The target is an ImmA/IrrE family metallo-endopeptidase from Clostridium.

Target sequence: MNNADVYNNIEDFKKRMKKEFVNINVENGIEIIKALRSKDNILVLEFPNKIGISGITQIKKDRNKDYICIYVNTNEPIGRRNFSFLHEIYHVFYEKSNRGYSLKRYFKTDDIEKRAEIFASNILIPRDKLLIELKRHGCKKGKAITMDKIFKLQIKFKASFQAIACSIESLNKDSRYNERYQKYIPNIEANIRRYYQKWDDLEEKTLFDNKNNNLNSIKPEYIFPEKFKEDIYKNFKCGRISKNDILSIYDFFGEELK

Starting nanobody, numbered sequentially along the chain: QLQLVESGGGLVQAGGSMRLSCAASGFISNFVLGWHRQAPGKQRELVAKILGVITLVDDSVKGRFTISRDNTKNTVYLQMNSLKVEDTAVYYCAALEFVSRRLSLYWGQGTQVTVSS

This is the structural model for those sequences.
């Protein structure tokens, strides 16, 4: 499978979302994320790591249904969490990760991981809407996009730096879109690579352009999967688990949970 | 039904090392796995956990204990170095599984670790 095939997967995914969720707006990436996180067969684990793993997908089949555990690293910019979640969703629906975990894009040249990044960015940042914003900000073919314009796009789409970069790169490689709208699609590869190296240095120190948004902020946190509190409570009330079992489950999430 | 079997415990002198093993009856890549311990007269406490390649170790054993896994053997390990008398406990392997809309916690039978002065 090459990177162009991922655009067919994006359209197929939108069709699946329309079929599964009543009245979902598939051109709203945040609405898609909320709908997926609400499914009773998807568990999202959110806690920090310092070894640079952005996400993990694990699937257990029980009878005819898949039970999916998605890990998202909270030791990364807040805006990246949505991107990382959708990146792992690609592995659920389309291609299993070669390693069983996902790293930041700029540390890897794995083609499956590249396709997962293209998928995640295009779900968060629909191509038609991105083209409108590129035109609005005066972007042009043959000119490098500035960091200021990238930050404005981050705010507009509530997305990470990497999501914006991947989405613009995918526009340059989509021959159908590039041909029709190419005059607004800026040069991105060299400037993204240069800015991303600087960005990694700043992310370690936090706060690039944080006054007007916190999408680039890193707030390591342990987030308990709230929708399972009801299931735990029901099991306790009917005698399936003890109070000590509840405490042990919360302890697995690494917090003194109340 | 997942079954967990610990091995590798026993008697060791303070300052020594020991490796515990936990063999799982099923495929473990879909689980958060961990080691707990229970000292005489104390509550069971989490020592270490692993999800994929991500590991977390309790502050009380940080730098001394390491959790790891071997997916080809369906086994998780706890390497314990620089052992202290206060590490004496029954060590339990645990798995947190998500299946059928439920978080379930499975326990092994435990293996005794005794650290002598």
């Amino acid at each position: 499978m090459n990177n162009a095939d991922v655009y067919n997967n994006i359209e197929d995914f939108k069709k699946r979302m329309k079929k599964e969720f009543v009245n979902i707006n598939v051109e709203n990436g945040i609405e898609i994320i909320k709908a997926l996180r609400s499914k009773d067969n998807i568990l999202v684990l959110e806690f920090p790591n310092k070894i640079g793993i952005s996400g993990i997908t694990q699937i257990k089949k029980d009878r005819n249904k898949d039970y999916i555990c998605i890990y998202v690293n909270t030791n990364e910019p807040i805006g990246r969490r949505n991107f990382s979640f959708l990146h792992e969703i690609y592995h659920v629906f389309y291609e299993k990760s070669n390693r069983g975990y996902s790293l930041k894009r700029y540390f890897k040249t794995d083609d499956i991981e590249k396709r997962a990044e293209i998928f995640a960015s295009n779900i968060l940042i629909p191509r038609d809407k991105l083209l409108i914003e590129l035109k609005r900000h005066g972007c042009k073919k043959g000119k490098a996009i500035t960091m200021d314009k990238i930050f404005k796009l981050q705010i507009k789409f509530k997305a990470s730096f990497q999501a914006i970069a991947c989405s613009i790169e995918s526009l340059n490689k989509d021959s159908r879109y590039n041909e029709r709208y190419q005059k607004y699609i800026p040069n991105i590869e060299a400037n993204i690579r240069r800015y991303y190296q600087k960005w990694d240095d700043l992310e370690e120190k936090t706060l690039f352009d944080n006054k007007n948004n916190n999408l680039n902020s890193i707030k390591p946190e342990y987030i308990f999967p709230e929708k399972f509190k009801e299931d735990i409570y029901k099991n306790f009330k009917c005698g399936r688990i003890s109070k000590n079992d509840i405490l042990s489950i919360y302890d697995f999430f690494g917090e003194e949970l109340k | 039904q997942l079954q967990l079997v610990e091995s590798g415990g026993g008697l060791v002198q303070a300052g020594g090392s020991m490796r515990l093993s936990c063999a799982a009856s099923g495929f473990i890549s879909n689980f958060v796995l961990g080691w707990h311990r229970q000292a005489p007269g104390k509550q069971r406490e989490l020592v270490a956990k692993i999800l994929g390649v991500i590991t977390l170790v309790d502050d009380s054993v940080k730098g001394r204990f390491t959790i790891s896994r071997d997916n080809t053997k369906n086994t998780v390990y706890l390497q314990m170095n620089s052992l202290k008398v206060e590490d004496t406990a029954v060590y339990y392997c645990a798995a947190l599984e998500f299946v059928s809309r439920r978080l379930s916690l499975y326990w092994g039978q435990g293996t005794q670790v005794t650290v002598s002065s």

All structures and outcomes here are computed predictions, not laboratory measurements.

## Step 1: Position 49

K49F makes predicted binding much weaker than in the starting design, which remains the parent. The binder's Lys49, in CDR2, lies against target Phe252 and hydrogen-bonds to its backbone. A phenylalanine side chain cannot donate that bond, which may be why the variant has no reliable modelled placement.

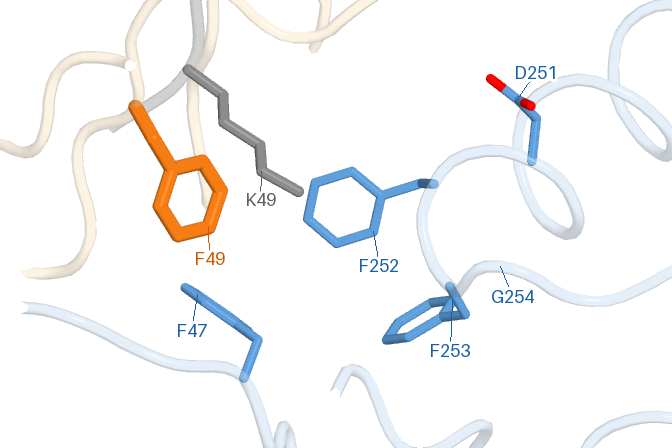
K49F beside target Asp251, Phe252 and Phe253, with the old side chain gray, the new one orange and target residues blue. Dashes in these pictures mark polar contacts in a single prediction; only those that persist from model to model count as bonds in the text.

## Step 2: Positions 31 and 49

Combining F31V with K49F has a strongly negative predicted effect. Valine shortens the CDR1 side chain that rests on target Lys60, while the lysine that bonds to target Phe252 is again missing. The pose is uncertain, and since K49F does comparable harm alone, F31V cannot be judged separately.

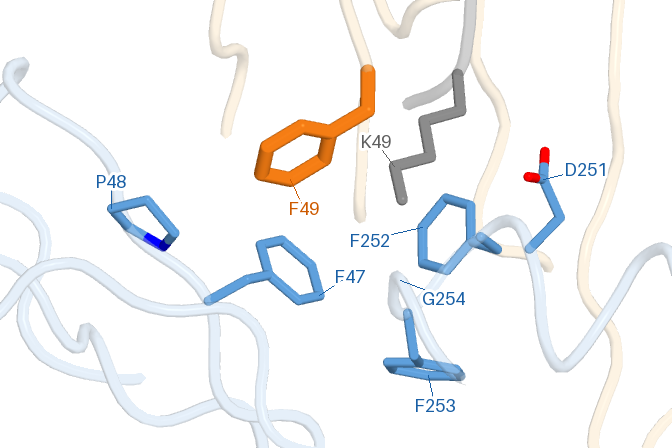
K49F with target Phe47, Pro48 and Asp251 through Gly254.

## Step 3: Positions 94 and 96

With A94W and L96Y in CDR3, predicted affinity is far lower. The parent's Ala94 has no consistent target contact, but its Leu96 nestles among target Ile249, Phe252 and Phe253. Two large rings may overcrowd this hydrophobic patch, though there is no dependable pose to confirm it.

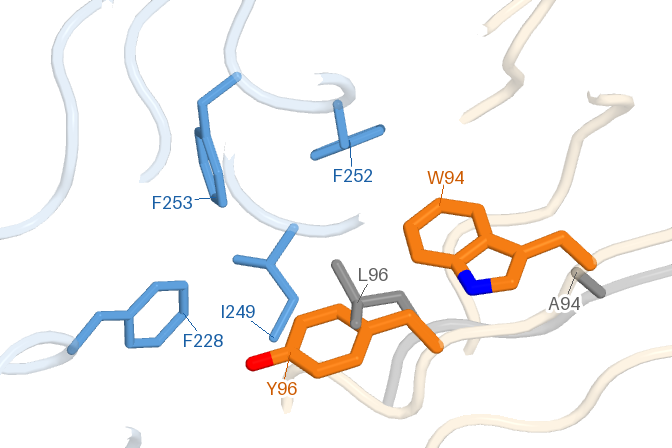
L96Y and A94W with target Phe228, Ile249, Phe252 and Phe253.

## Step 4: Position 103

L103Y is predicted to stabilize the complex, and the variant becomes the parent. Leucine at this CDR3 position touches target Phe228, whereas tyrosine also reaches target Leu43, Asp231, Ile232, Ile249 and Phe253. Covering more of this mostly nonpolar surface plausibly helps. CDR1 adjusts too: Phe31 gains packing, while Ser29 and Asn30 lose their hydrogen bonds to the target.

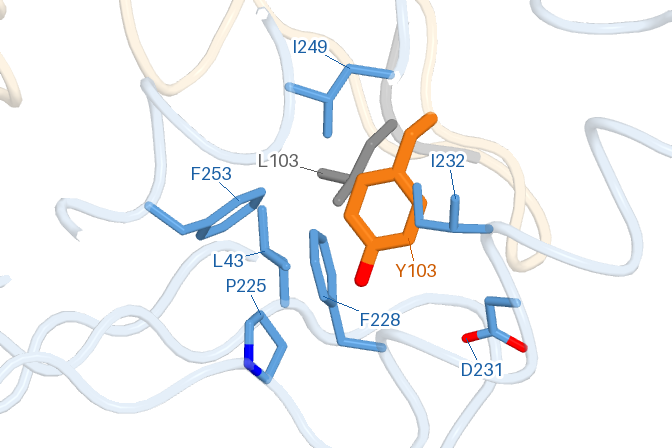
L103Y among target Leu43, Phe228, Asp231, Ile232, Ile249 and Phe253.

## Step 5: Positions 54 and 105

The variant with I54T and L105I is far inferior by the score and cannot be placed reliably. In the parent, CDR2's Ile54 sits in a largely hydrophobic target patch including Phe47, Ile51, Ile53, Ile56 and Tyr71. CDR3's Leu105 lies along target Asp245, Ser248, Ile249 and Phe252. Either threonine's polarity or isoleucine's different branching could spoil the fit.

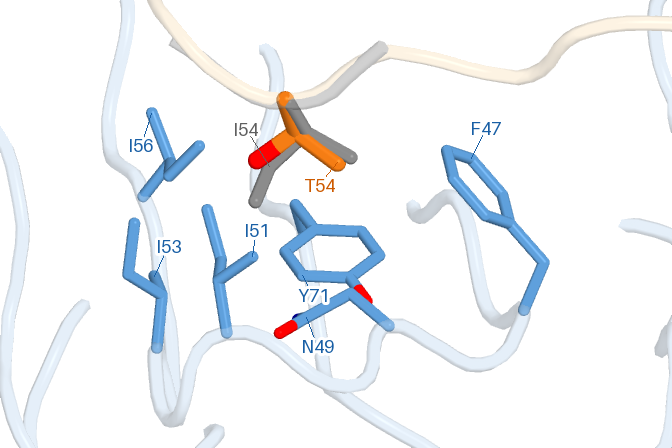
I54T laid onto the parent's pose, with target Phe47, Asn49, Ile51, Ile53, Ile56 and Tyr71.

## Step 6: Position 97

Predicted affinity is lower with E97D, so the parent stays. The shorter CDR3 acid keeps the salt bridge to target Lys60. Elsewhere, the binder's Phe31 leaves target Gln58, Ile68 and Cys69, while its Ser29 and Phe98 gain contacts. This mixed exchange does not clearly explain the decline.

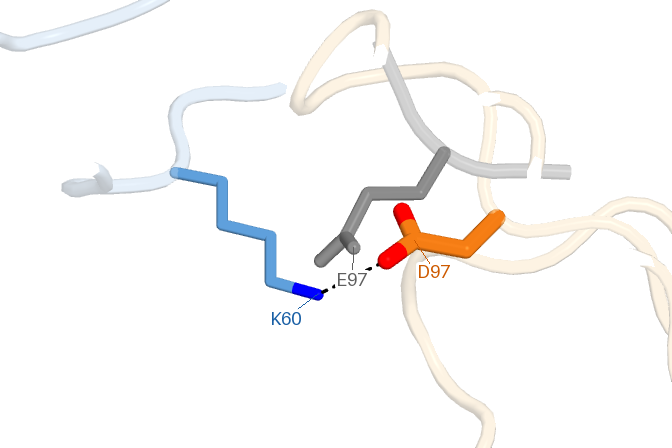
E97D beside target Lys60.

## Step 7: Position 32

V32Y leaves predicted binding about the same and is not adopted at this step. The CDR1 tyrosine keeps valine's contact with target Phe252, bonds to that residue's backbone and reaches target Leu45 and Phe253. The binder's Phe31 loses packing, which may offset these additions.

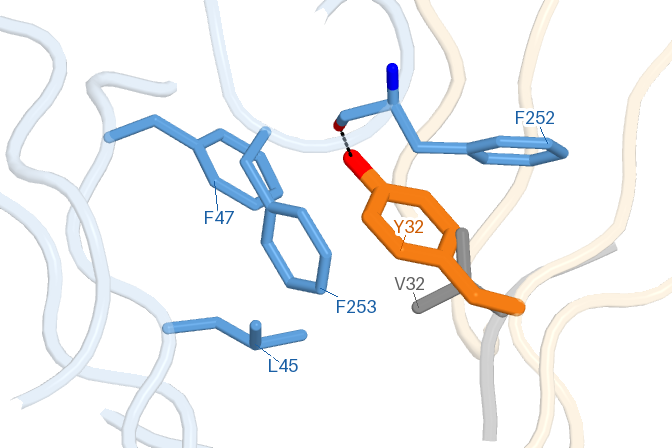
V32Y with target Leu45, Phe47, Phe252 and Phe253.

## Step 8: Positions 58 and 96

Together, D58L and L96R are predicted to destabilize the complex severely, leaving no trustworthy pose. CDR2's Asp58 only grazes target Glu256 and Leu257, whereas CDR3's Leu96 fits against target Ile249, Phe252 and Phe253. Putting a charge into that nonpolar patch is the likelier cause, although neither substitution is tested alone.

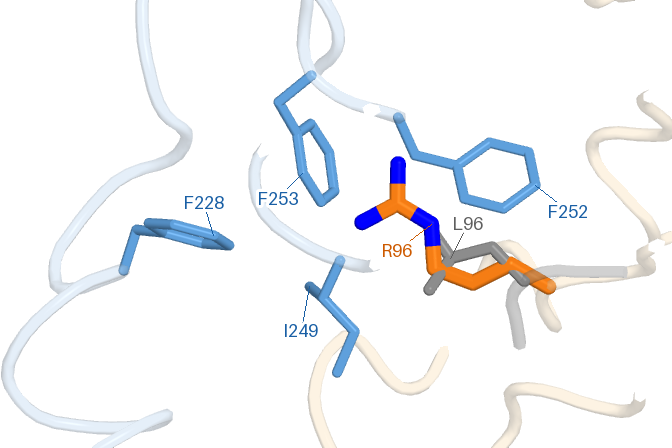
L96R laid onto the parent's pose, with target Phe228, Ile249, Phe252 and Phe253.

## Step 9: Positions 31 and 98

The predicted effect of F31L with F98Y is roughly neutral, and the parent is kept. In CDR1, leucine gives up phenylalanine's packing around target Gln58, Lys60 and Cys69. In CDR3, tyrosine stays on target Leu43 and trades contact with target Ile42 for a hydrogen bond to the backbone of target Asp40. The changes may cancel, or both may matter little.

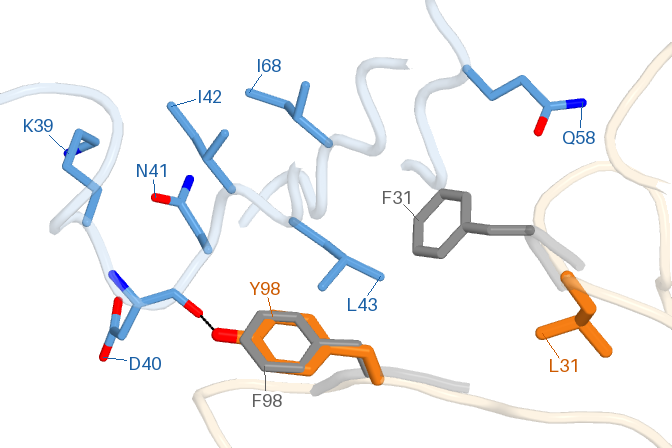
F98Y and F31L with target Asp40, Ile42, Leu43, Gln58 and Ile68.

## Step 10: Positions 32 and 97

Pairing V32Y with E97D gives stronger predicted binding, and both pass into the new parent. The binder's Tyr32 adds a hydrogen bond to the backbone of target Phe252 and contact with target Phe253, while its Asp97 holds the salt bridge to target Lys60. Binder Lys49 also gains a bond to the backbone of target Asp251.

Separately, these substitutions are neutral and unfavorable, respectively, so the benefit belongs to the pair. They may let the loops settle together in a way neither allows alone.

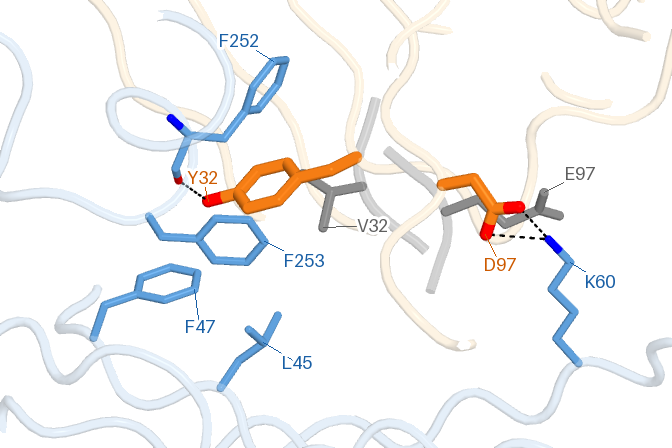
V32Y and E97D with target Leu45, Phe47, Lys60, Phe252 and Phe253.

## Step 11: Positions 58 and 102

D58G with R102P lowers predicted affinity sharply. In CDR2, glycine loses aspartate's contacts with target Leu257 and Lys258. In CDR3, proline removes the salt bridge to target Asp62, and the backbone hydrogen bond to target Asn235 disappears too. These losses, perhaps with altered loop flexibility, appear to outweigh any relief from taking a positive charge away from target Arg63 and Arg240.

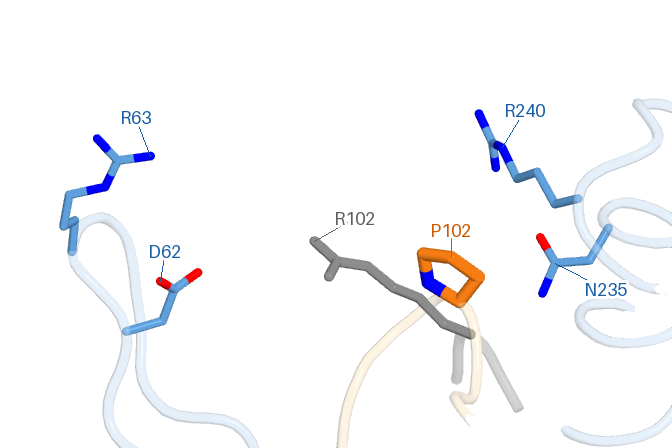
R102P with target Asp62, Arg63, Asn235 and Arg240.

## Step 12: Position 30

Predicted affinity is essentially unchanged by N30S, which is not carried forward. CDR1's Asn30 bonds to the backbone of target Ile59, while the shorter serine merely brushes target Gln58 and Lys60. That hydrogen bond seems to contribute little.

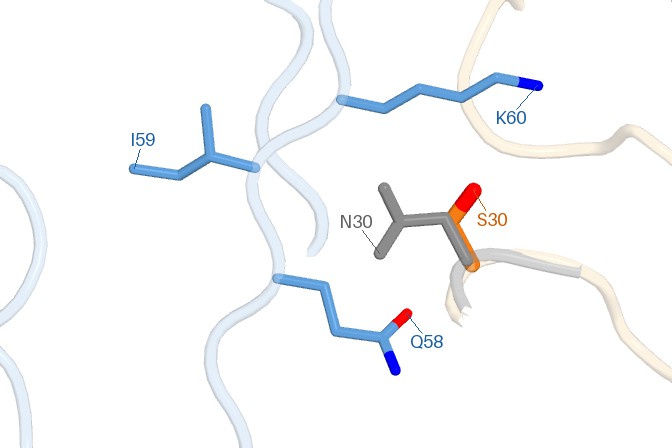
N30S beside target Gln58, Ile59 and Lys60.

## Step 13: Positions 52 and 103

The variant carrying G52V and Y103L is superior by the score and becomes the parent. In CDR2, a glycine that scarcely reaches target Gln58 becomes a valine resting on target Ile56. In CDR3, the restored leucine keeps contact with target Phe228, Asp231 and Ile232 but falls short of Ile249 and Phe253. Binder Val99 also gains packing on target Gln58 and Ile59.

Since tyrosine outperforms leucine in step 4, the valine's hydrophobic contact is a plausible source of the gain. The surrounding sequence has changed, however, and neither substitution is isolated here.

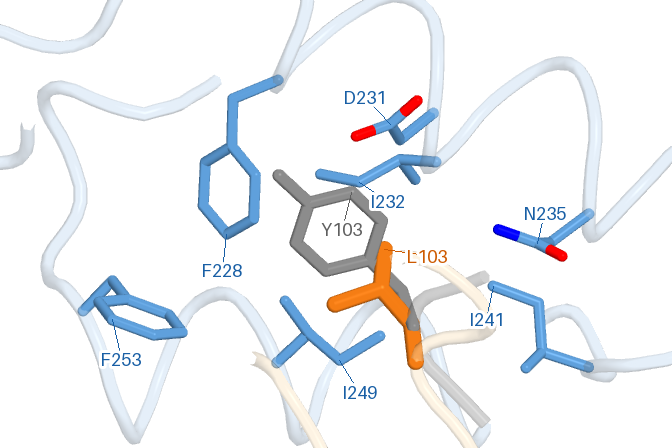
Y103L with target Phe228, Asp231, Ile232, Ile249 and Phe253.

## Step 14: Positions 30 and 94

N30Q and A94Y together have a negative predicted effect. The CDR1 glutamine loses the bond to target Ile59. The CDR3 tyrosine keeps alanine's contact with target Phe252 and adds a hydrogen bond to target Ser248, but binder Tyr32 and Lys49 lose their bonds to the backbones of target Phe252 and Asp251, respectively. The bulky ring may be displacing useful neighbors, though the glutamine could contribute.

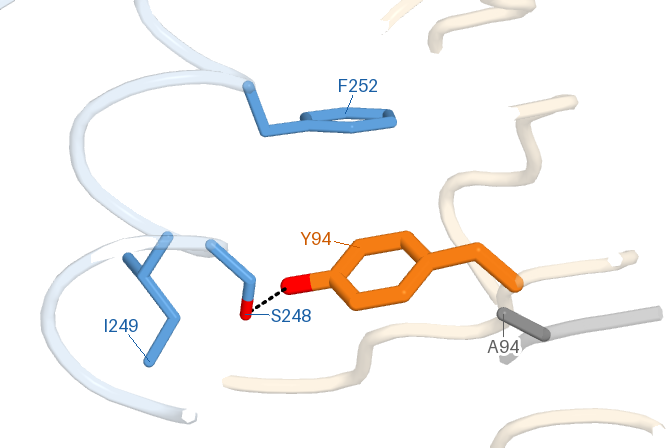
A94Y beside target Ser248, Ile249 and Phe252.

## Step 15: Positions 32 and 54

Predicted binding is far weaker with Y32N and I54T. The binder's Asn32 still touches target Phe252 but loses the bond to its backbone and the contact with target Phe253. Binder Thr54 exchanges packing on target Asn49 and Tyr71 for a bond to the backbone of target Pro48. Small polar side chains seem poorly suited to these largely hydrophobic surfaces, but their separate costs are unknown.

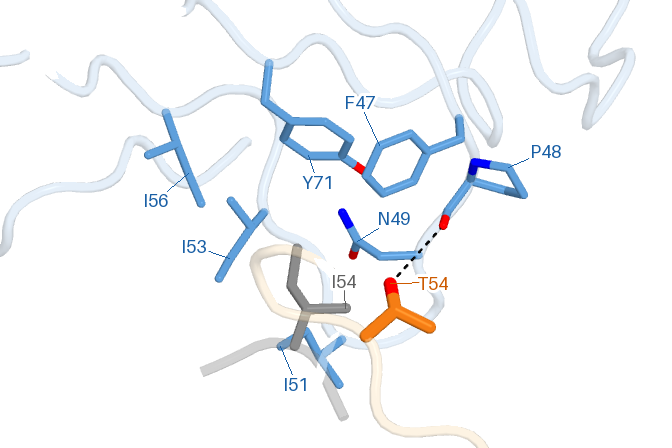
I54T with target Phe47, Pro48, Asn49, Ile56 and Tyr71.

## Step 16: Positions 49 and 99

K49W with V99H is predicted to destabilize the complex greatly. The CDR2 tryptophan still meets target Phe252 but makes neither of lysine's bonds to the target backbone. The CDR3 histidine retains target Lys60 and Cys69 while losing Gln58 and Ile59. The pose shifts, possibly to accommodate the larger rings, and binder Tyr32 loses its hydrogen bond as well.

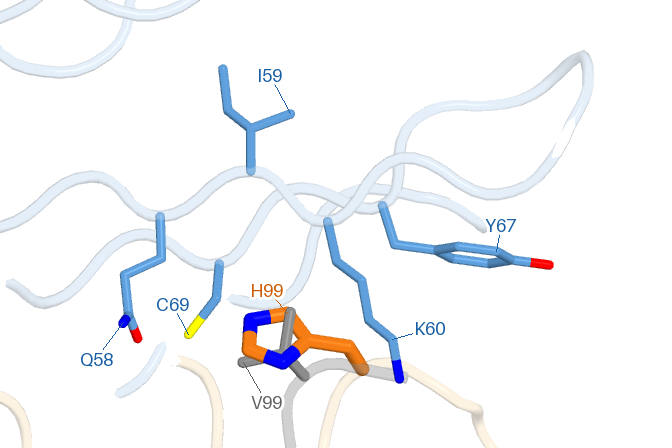
V99H with target Gln58, Ile59, Lys60, Tyr67 and Cys69.

## What the predictions favor

The best design is the parent from step 13, with far higher predicted affinity than the start. It carries V32Y, G52V and E97D, with position 103 back at leucine.

Final sequence: QLQLVESGGGLVQAGGSMRLSCAASGFISNFYLGWHRQAPGKQRELVAKILVVITLVDDSVKGRFTISRDNTKNTVYLQMNSLKVEDTAVYYCAALDFVSRRLSLYWGQGTQVTVSS

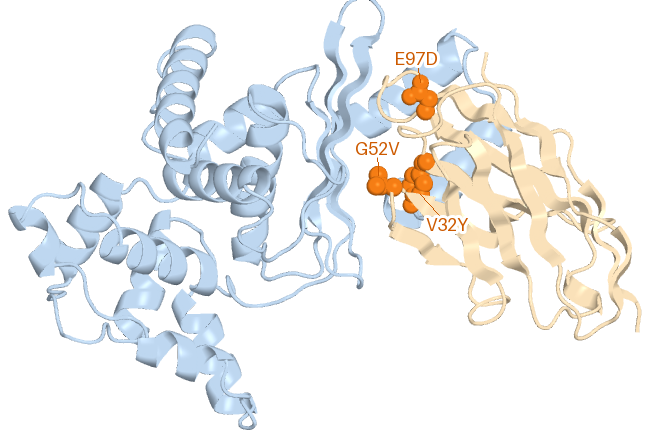
The whole final complex, with the target pale blue, the binder pale orange and the side chains that differ from the start as orange spheres.

The predictions favor a binder that surrounds target Phe252 with both packing and hydrogen bonds. Binder Lys49 and Tyr32 bond to the target backbone there, while binder Leu96 and a small Ala94 supply nonpolar contact. Tyr32 is favored together with Asp97, whose charge complements target Lys60.

In CDR2, aliphatic side chains at positions 51 to 54 suit the target surface around Phe47, Ile56 and Tyr71. In CDR3, the favored arrangement has an aromatic ring at 98, a compact valine at 99, and arginines at 101 and 102 pairing with target Asp231 and Asp62. Position 103 offers a hydrophobic side chain to target Phe228, with leucine favored in combination with Val52. Binder positions 30 and 31 appear more tolerant.

The predictions argue most directly against an aromatic residue at binder position 49. On the less certain evidence of paired substitutions, they also disfavor large rings at 94, tyrosine or arginine at 96, threonine at 54 and proline at 102. Extra contacts alone do not assure higher predicted affinity, and seem most useful when they preserve the hydrogen bonds and hydrophobic fit around target Phe252.